Nanobody design against dihydrofolate reductase

The target was dihydrofolate reductase from Gammaproteobacteria: MYALIVAMTPTRVIGLRGGMPWHLPADLAWFRQNTLGKPVVMGRRTWESLGRALPGRRNIVVSRSRGFQAPGAEVVSSPEAVEALSGAAPEVMIIGGAQLYDCFLPLAQRIYLTLVHAQLQGDTRFPDTLDDRLWQERRRLEREADAKNPYPCTFLVLERRQV

The starting nanobody, numbered sequentially along its chain, was: EVQLLESGGGLVQPGGSLRLSCAASGRSISEFSMGWFRQAPGKGREFVATILGSDDYTYYGDSVKGRFTISRDNSKNTAYLQMNSLRAEDTAVYYCAADKYELDVSTEPSYYSYWGQGTQVTVSS

The predicted pose of the binder on its target:
Amino acid sequence: MYALIVAMTPTRVIGLRGGMPWHLPADLAWFRQNTLGKPVVMGRRTWESLGRALPGRRNIVVSRSRGFQAPGAEVVSSPEAVEALSGAAPEVMIIGGAQLYDCFLPLAQRIYLTLVHAQLQGDTRFPDTLDDRLWQERRRLEREADAKNPYPCTFLVLERRQV
Amino acid sequence: EVQLLESGGGLVQPGGSLRLSCAASGRSISEFSMGWFRQAPGKGREFVATILGSDDYTYYGDSVKGRFTISRDNSKNTAYLQMNSLRAEDTAVYYCAADKYELDVSTEPSYYSYWGQGTQVTVSS
């Protein structure tokens, strides 16, 4: 099945100039905890933002660019090609960016969501408001700001409601 | 710049233990992810362990998982590798390394910008 993993502000900001407009080790730990041992699927901009393959995870990059090379990752030319590479895995993690979230959201059964409680500017937003009628909260963890994490966060696991 | 100096290597019998130290100077190790690599004769550098600067998350190579423990003490500006249940195949020169990448762990030697001189560990009966 597909799951999304995403961190966003209350206004759905997920990015600024090819990166995240925050530094939150707690969110990086949550990301790592929930992606280790699973295939991870990303677009080219997300790959470039990471700068490296993520160890302990099968890295899949979706890019239509001719000659694009991603050392340590497998490159596919379309979102549809992801199923062929990852179809045996119990959970395939969509890690961004906004275009891939938009493509895979209709197929996803679960969302690992971090709410970053901050007023931050960004140029990239998550493409959906995550309607409560479609998504059920299964887990919730609140985390206060600290010396290394300047913003409070809420970590959520959302599952698609059966209609 | 950060300078790294390893110590604690030596000769030990199979099943024994050693603790390696990596003393840093010039900059705080809290700015870095710290890693240990090893190189046996005629082989490339093998990833051993890393500890992230951001949250002290640890990640281990498959050959040492469960036997080795990486740690650090920021007040002493020193990283450590506790090696237990040592085997002959653990014989190598062990290198400490530092990397400023903060998003996730790094297991490739080419990503680490700063290196120590190495310390020899020999496991022999």
């Amino acid at each position: 099945m597909y799951a999304l993993i995403v961190a966003m502000t209350p206004t759905r900001v997920i990015g600024l100039r090819g990166g995240m407009p925050w530094h939150l080790p707690a969110d990086l730990a949550w990301f790592r905890q929930n992606t280790l041992g699973k295939p991870v699927v990303m677009g080219r901009r997300t790959w470039e933002s990471l700068g490296r393959a993520l160890p302990g995870r099968r890295n899949i990059v979706v890019s239509r660019s001719r000659g694009f090379q991603a050392p340590g990752a497998e490159v596919v030319s379309s979102p549809e090609a992801v199923e062929a590479l990852s179809g045996a895995a119990p959970e395939v993690m969509i890690i961004g960016g906004a275009q891939l979230y938009d493509c895979f959201l209709p197929l996803a059964q679960r969302i690992y969501l971090t709410l970053v409680h901050a007023q931050l500017q960004g140029d990239t937003r998550f493409p959906d408001t995550l309607d409560d009628r479609l998504w059920q909260e299964r887990r919730r963890l609140e985390r206060e700001a600290d010396a290394k994490n300047p913003y409070p966060c809420t970590f959520l696991v959302l599952e698609r409601r059966q209609v | 710049e950060v300078q790294l100096l390893e110590s604690g290597g030596g000769l030990v019998q199979p099943g024994g233990s050693l603790r390696l130290s990596c003393a840093a100077s010039g900059r705080s190790i809290s700015e870095f992810s710290m890693g240990w690599f090893r190189q046996a004769p005629g082989k490339g550098r093998e990833f051993v362990a890393t500890i992230l600067g951001s949250d002290d998350y640890t990640y281990y190579g498959d050959s040492v998982k469960g036997r080795f423990t990486i740690s650090r003490d920021n007040s002493k500006n020193t990283a450590y590798l506790q090696m237990n249940s040592l085997r002959a195949e653990d014989t190598a020169v062990y290198y400490c390394a530092a990397d400023k990448y903060e998003l996730d762990v790094s297991t490739e030697p080419s990503y680490y910008s700063y290196w120590g001189q190495g310390t020899q560990v020999t496991v022999s009966s």

All structures and effects described here came from a prediction model and may not reflect real binding.

The first trial changed the binder's Tyr57 to Phe in CDR2 and Leu103 to Tyr in CDR3. Tyr57 had rested against the target's Arg32, and Leu103 against its Leu28 and Leu50. The predicted effect was strongly negative, so the starting design remained the baseline. The model found no reliable placement for the variant. A large, partly polar ring may have fitted poorly between the target's leucines.

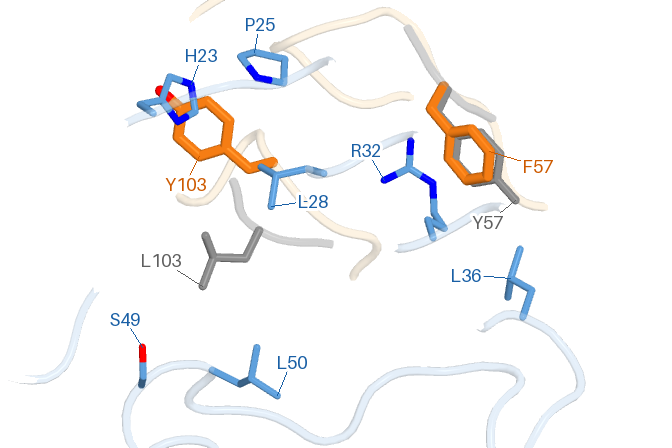
Leu103 to Tyr and Tyr57 to Phe, laid onto the earlier pose near the target's Leu28, Arg32 and Leu50, with old side chains gray, new ones orange and target residues blue. Throughout, dashed lines are the polar contacts of just the one model drawn; some don't hold up in repeat predictions, and the text doesn't count them.

The second trial paired Tyr57 to Phe with Tyr111 to Asp, in CDR3, where the tyrosine had lain against the target's Arg52. The variant came out ahead in the prediction and became the baseline. Phe57 still touched Arg32, while Asp111 made a salt bridge and a backbone hydrogen bond with Arg52. Charge pairing was the likely benefit, though neither mutation was tested alone.

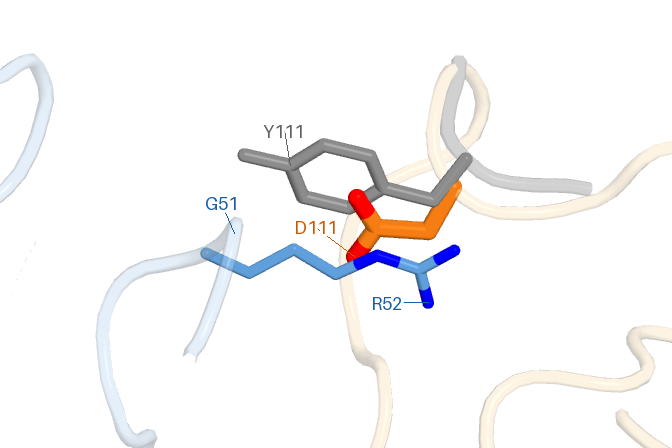
Tyr111 to Asp, beside the target's Gly51 and Arg52.

Next came Leu52 to Phe, at a CDR2 position that only grazed the target's Arg32, and Leu103 to His, at the contact with its Leu28 and Leu50. The pair was expected to hurt and was dropped. Phe52, Asp104 and Val105 gained contacts with Arg32, but His103 left the leucines, and the binder lost both Ser54's contacts and Asp99's salt bridge to Arg52. Histidine may have been too polar for that hydrophobic patch.

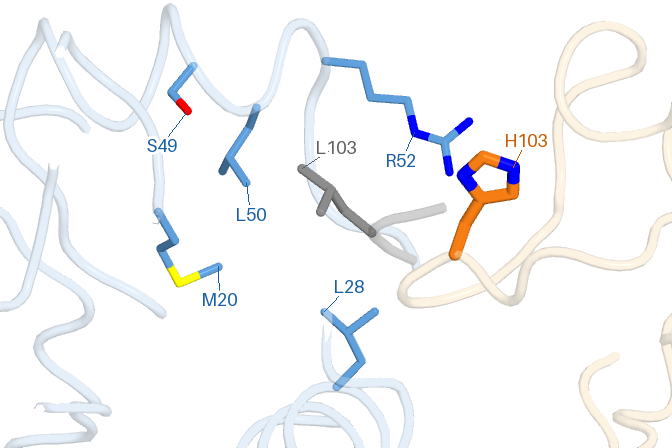
Leu103 to His, among the target's Met20, Leu28, Leu50 and Arg52.

The fourth trial changed Phe57 to Arg, Tyr101 to Leu and Val105 to Thr. On the target, Phe57 had touched Arg32 and Val105 had touched Pro55, while Tyr101 lay against Leu50 and Arg52 and hydrogen bonded to the Leu50 backbone. By the model, this variant was far less likely to bind, with no dependable pose, and the baseline stood. Arg57 could have been repelled by Arg32, although the other mutations also removed a hydrogen-bonding group and made a nonpolar contact more polar.

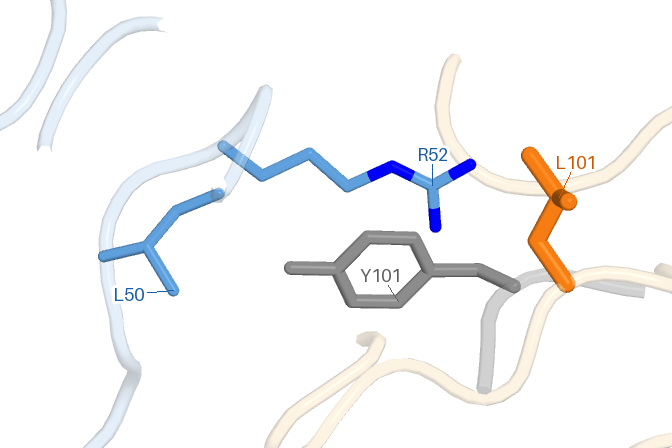
Tyr101 to Leu, laid onto the earlier pose by the target's Leu50 and Arg52.

In the fifth trial, Leu103 to Tyr, again at the target's Leu28 and Leu50, came with Glu108 to Tyr, at a CDR3 position without a steady contact. This was predicted to diminish binding and was not kept. The binder shifted: Tyr103 met Pro25, Leu28 and Arg32, and Tyr108 reached Arg52, Pro55 and the Ala53 backbone. Ser54's contacts and Asp99's salt bridge were lost. Every variant replacing Leu103 had fallen behind, suggesting that leucine suited this pose, though it was never changed alone.

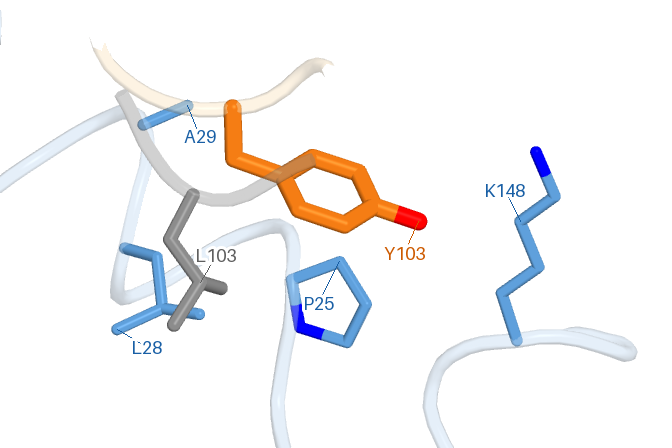
Leu103 to Tyr, with the old binder laid onto the new pose near the target's Pro25, Leu28, Ala29 and Lys148.

The sixth trial changed Tyr101 to Trp and Glu102 to Pro. Tyr101 had engaged the target's Leu50 and Arg52, and Glu102 had hydrogen bonded to its His23. The variant came out far behind in the prediction and was discarded. With no trustworthy pose, the cause was uncertain, but proline restricts the backbone and, next to a bulkier ring, may have distorted CDR3.

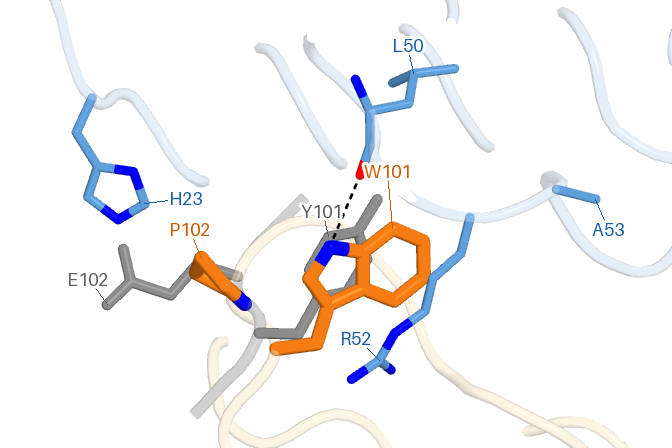
Tyr101 to Trp and Glu102 to Pro, near the target's His23, Leu50, Arg52 and Ala53.

Asp99 to Asn and Asp111 to Ser then replaced the two binder residues that formed salt bridges with the target's Arg52. These mutations were expected to hurt badly, and the baseline was retained. The model could no longer settle on a complex. Both replacements were neutral, so Arg52 probably needed at least one acidic partner.

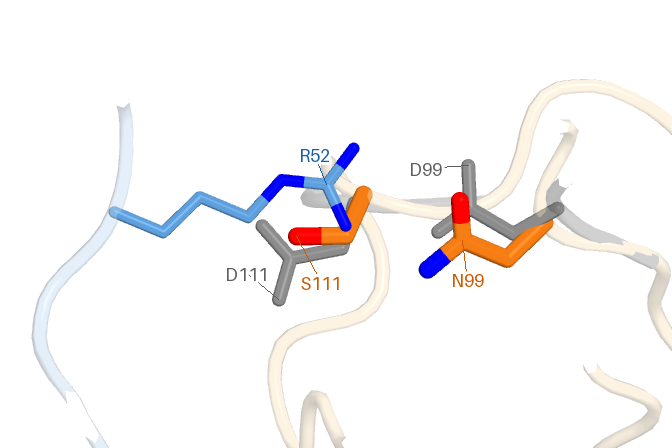
Asp111 to Ser and Asp99 to Asn, laid onto the earlier pose around the target's Arg52.

The eighth trial combined Leu52 to Asn, Thr107 to Val and Glu108 to Tyr. Leu52 had brushed the target's Arg32, Thr107 had rested on its Pro55, and Glu108 had no lasting partner. The predicted effect was positive, and all three were carried forward. In a shifted pose, Asn52 stayed marginal, Val107 met Pro55 and Tyr108 lay against Arg52. The binder's Ser30, Gly53 and Glu102 engaged Lys148, while Ser54's contacts and Asp99's salt bridge fell away. Valine plausibly suited the nonpolar proline ring, and tyrosine the flat face of arginine, but their shares could not be separated.

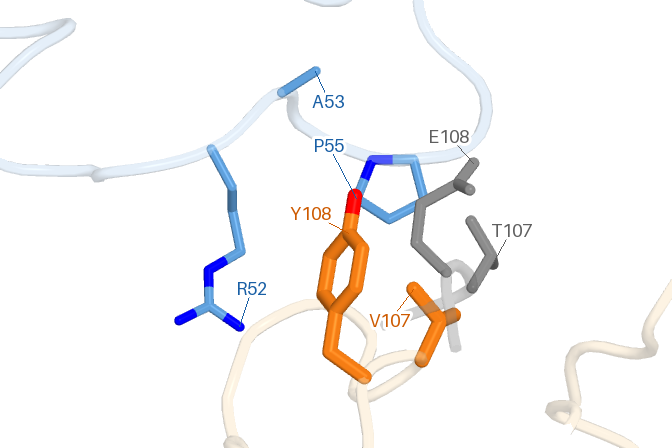
Thr107 to Val and Glu108 to Tyr, by the target's Arg52, Ala53 and Pro55.

The ninth trial made Phe57 to Gln, Tyr108 to Asn and Ser110 to Asp. Phe57 by then touched the target's Arg32 and Leu36, Tyr108 touched Arg52, and Ser110 had no regular contact. The model rated the variant much less likely to bind, and it was set aside. No convincing pose emerged, perhaps because two smaller amides could not replace the broad aromatic surfaces against the arginines.

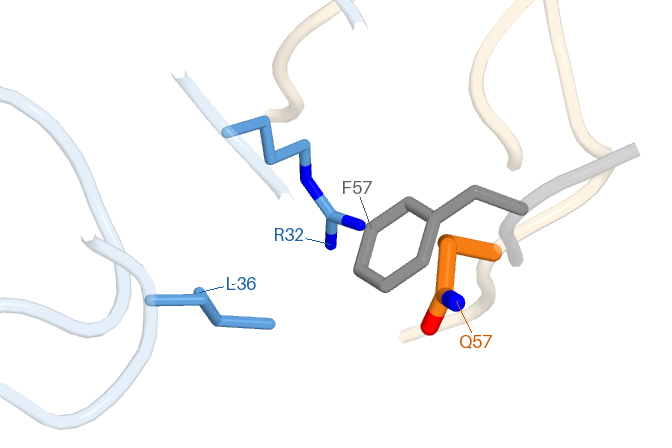
Phe57 to Gln, beside the target's Arg32 and Leu36.

Asp55 to Glu, Tyr101 to Glu and Glu102 to Asp followed. Asp55 had formed a salt bridge with the target's Arg32, Tyr101 now made a backbone hydrogen bond to His23, and Glu102 touched Pro25 and paired with Lys148. The set was predicted to diminish binding sharply and was not adopted. Its placement was unreliable. Changing an acid's length may have misaligned a salt bridge, or the added charge may have been unwelcome.

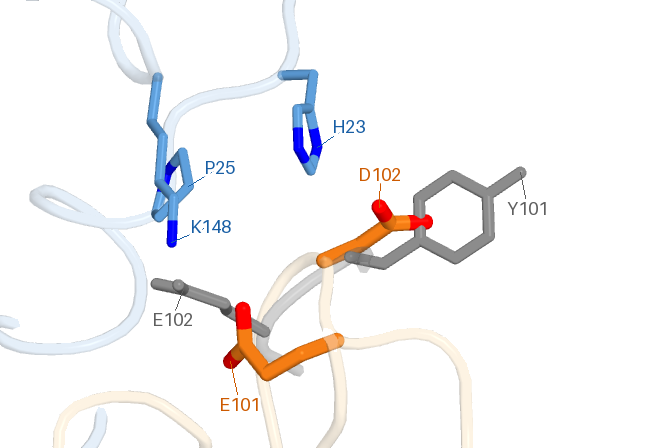
Glu102 to Asp and Tyr101 to Glu, near the target's His23, Pro25 and Lys148.

The eleventh trial changed Tyr101 to Gly and Glu102 to Lys, again at the contacts with the target's His23, Pro25 and Lys148. The prediction was essentially unchanged, and the baseline stayed. Both new residues only skimmed the target. The binder's Asp104 traded its salt bridge with Arg57 for one with Arg32, and Ser110 hydrogen bonded to Arg52. Neither original side chain appeared essential in this pose, and the contacts did not explain why the preceding variant had fared so differently.

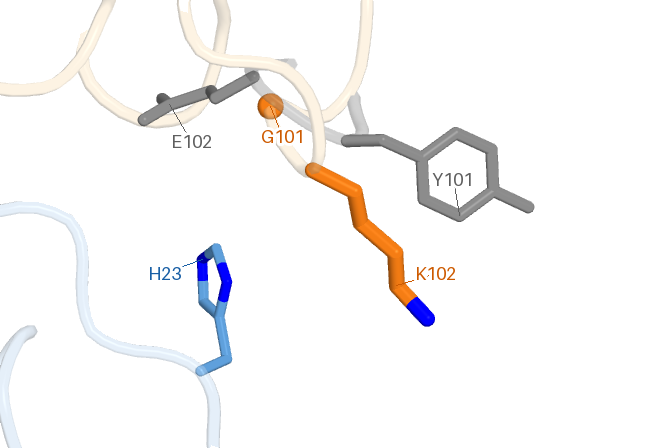
Glu102 to Lys and Tyr101 to Gly, with the old binder laid onto the new pose near the target's His23.

The twelfth trial took Phe57 to Ile and Asp104 to Ser. Phe57 had covered the target's Arg32 and Leu36, while Asp104 made a backbone hydrogen bond to Arg32 and a salt bridge with Arg57. The predicted effect was heavily negative, so neither was kept. The model gave no credible pose. Serine lacked the charge to pair with Arg57, and isoleucine the flat ring, so either could have been responsible.

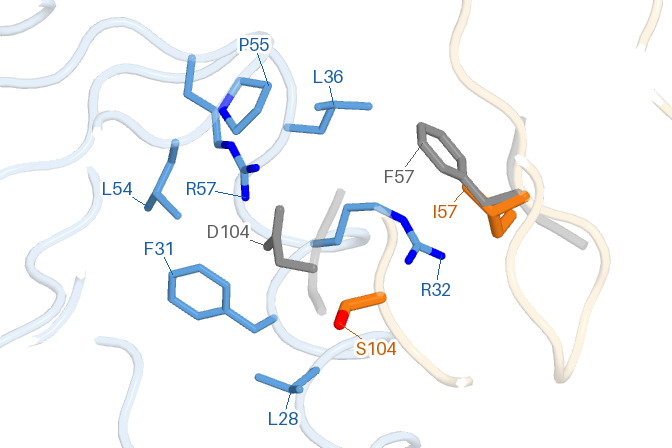
Asp104 to Ser and Phe57 to Ile, laid onto the earlier pose near the target's Phe31, Arg32, Leu36 and Arg57.

Gly53 to Trp and Ser54 to Tyr came next, both in CDR2. Gly53 had made a backbone hydrogen bond to the target's Lys148, and Ser54 had only glancing contact with Pro25 and Lys148. The pair was predicted to boost binding and entered the baseline. Trp53 lay against Pro25 and Lys148. Tyr54 spread over Pro25, Ala26, Ala29 and Lys148, and hydrogen bonded to Arg143 and Asn149. Covering this largely nonpolar helical surface probably outweighed losses that included the links from the binder's Ser30 and Glu102 to Lys148.

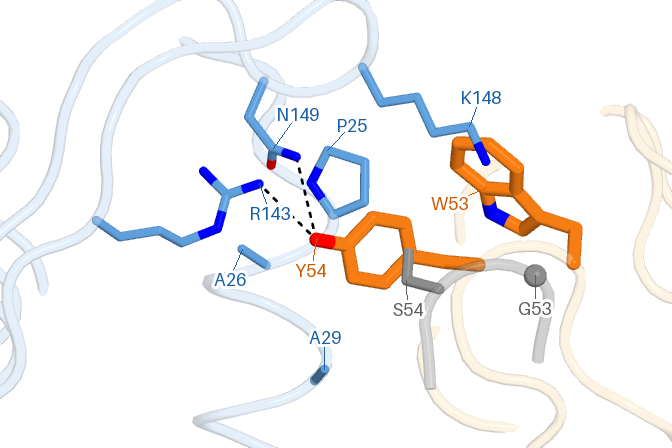
Ser54 to Tyr and Gly53 to Trp, by the target's Pro25, Ala26, Ala29, Arg143, Lys148 and Asn149.

The fourteenth trial changed Phe57 to Leu, at the target's Arg32 and Leu36, and Tyr59 to Asp, where the tyrosine had touched the target's Gly56 and hydrogen bonded to its backbone. This variant fell far behind in the prediction and was dropped. Its pose was unresolved. Leucine may have covered Arg32 less well than a ring, and aspartate was probably too short to reach Gly56.

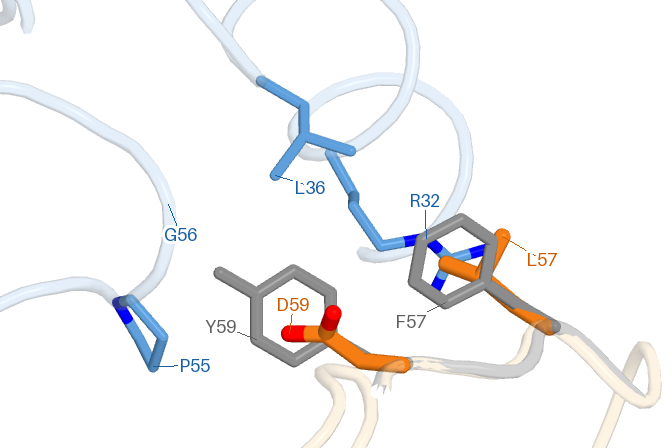
Phe57 to Leu and Tyr59 to Asp, laid onto the earlier pose near the target's Arg32, Leu36, Pro55 and Gly56.

The fifteenth trial made Tyr54 to Ala and Tyr108 to Trp. Tyr54 had spanned the target's surface from Pro25 to Arg143 and Asn149, while Tyr108 touched Arg52 and hydrogen bonded to the Ala53 backbone. The mutations were expected to hurt greatly, and the baseline held. Ala54 made no steady contact, and Trp108 kept Arg52 but lost the hydrogen bond. The larger loss of contacts pointed to position 54, without proving it.

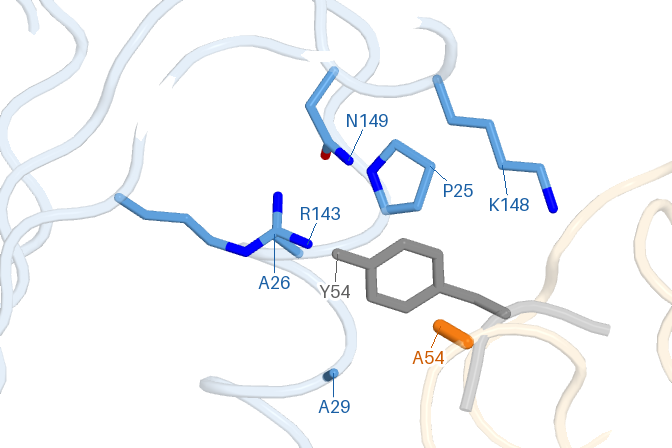
Tyr54 to Ala, near the target's Pro25, Ala26, Ala29, Arg143, Lys148 and Asn149.

The best design came from the thirteenth trial and carried Asn52, Trp53, Tyr54, Phe57, Val107, Tyr108 and Asp111. It was predicted to bind far better than the start, with a confidently modelled interface. Its sequence was: EVQLLESGGGLVQPGGSLRLSCAASGRSISEFSMGWFRQAPGKGREFVATINWYDDFTYYGDSVKGRFTISRDNSKNTAYLQMNSLRAEDTAVYYCAADKYELDVSVYPSDYSYWGQGTQVTVSS

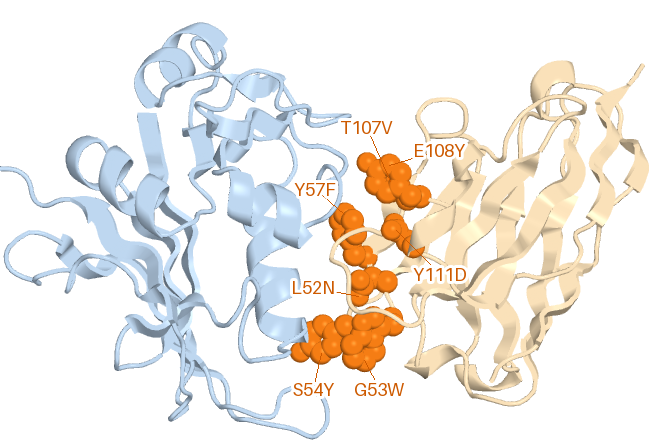
The whole final complex, with the target pale blue, the binder pale orange and side chains that differ from the start as orange spheres.

The predictions favored meeting this target's arginines with both acids and aromatic rings. The binder's Asp55 and Phe57 served the target's Arg32, Asp111 and Tyr108 served its Arg52, and Asp104 paired with its Arg57. They also favored large aromatics at binder positions 53 and 54, over the target's Pro25 and Lys148, with tyrosine at 54 reaching Arg143 and Asn149. Small nonpolar side chains at 105 and 107 suited the target's Pro55, and tyrosine at 59 reached its Gly56 backbone. Although mutations always came in groups, the predictions argued against neutralizing the interface aspartates, shrinking the ring at 54, replacing Leu103 with tyrosine or histidine, or putting a nonaromatic residue at 57.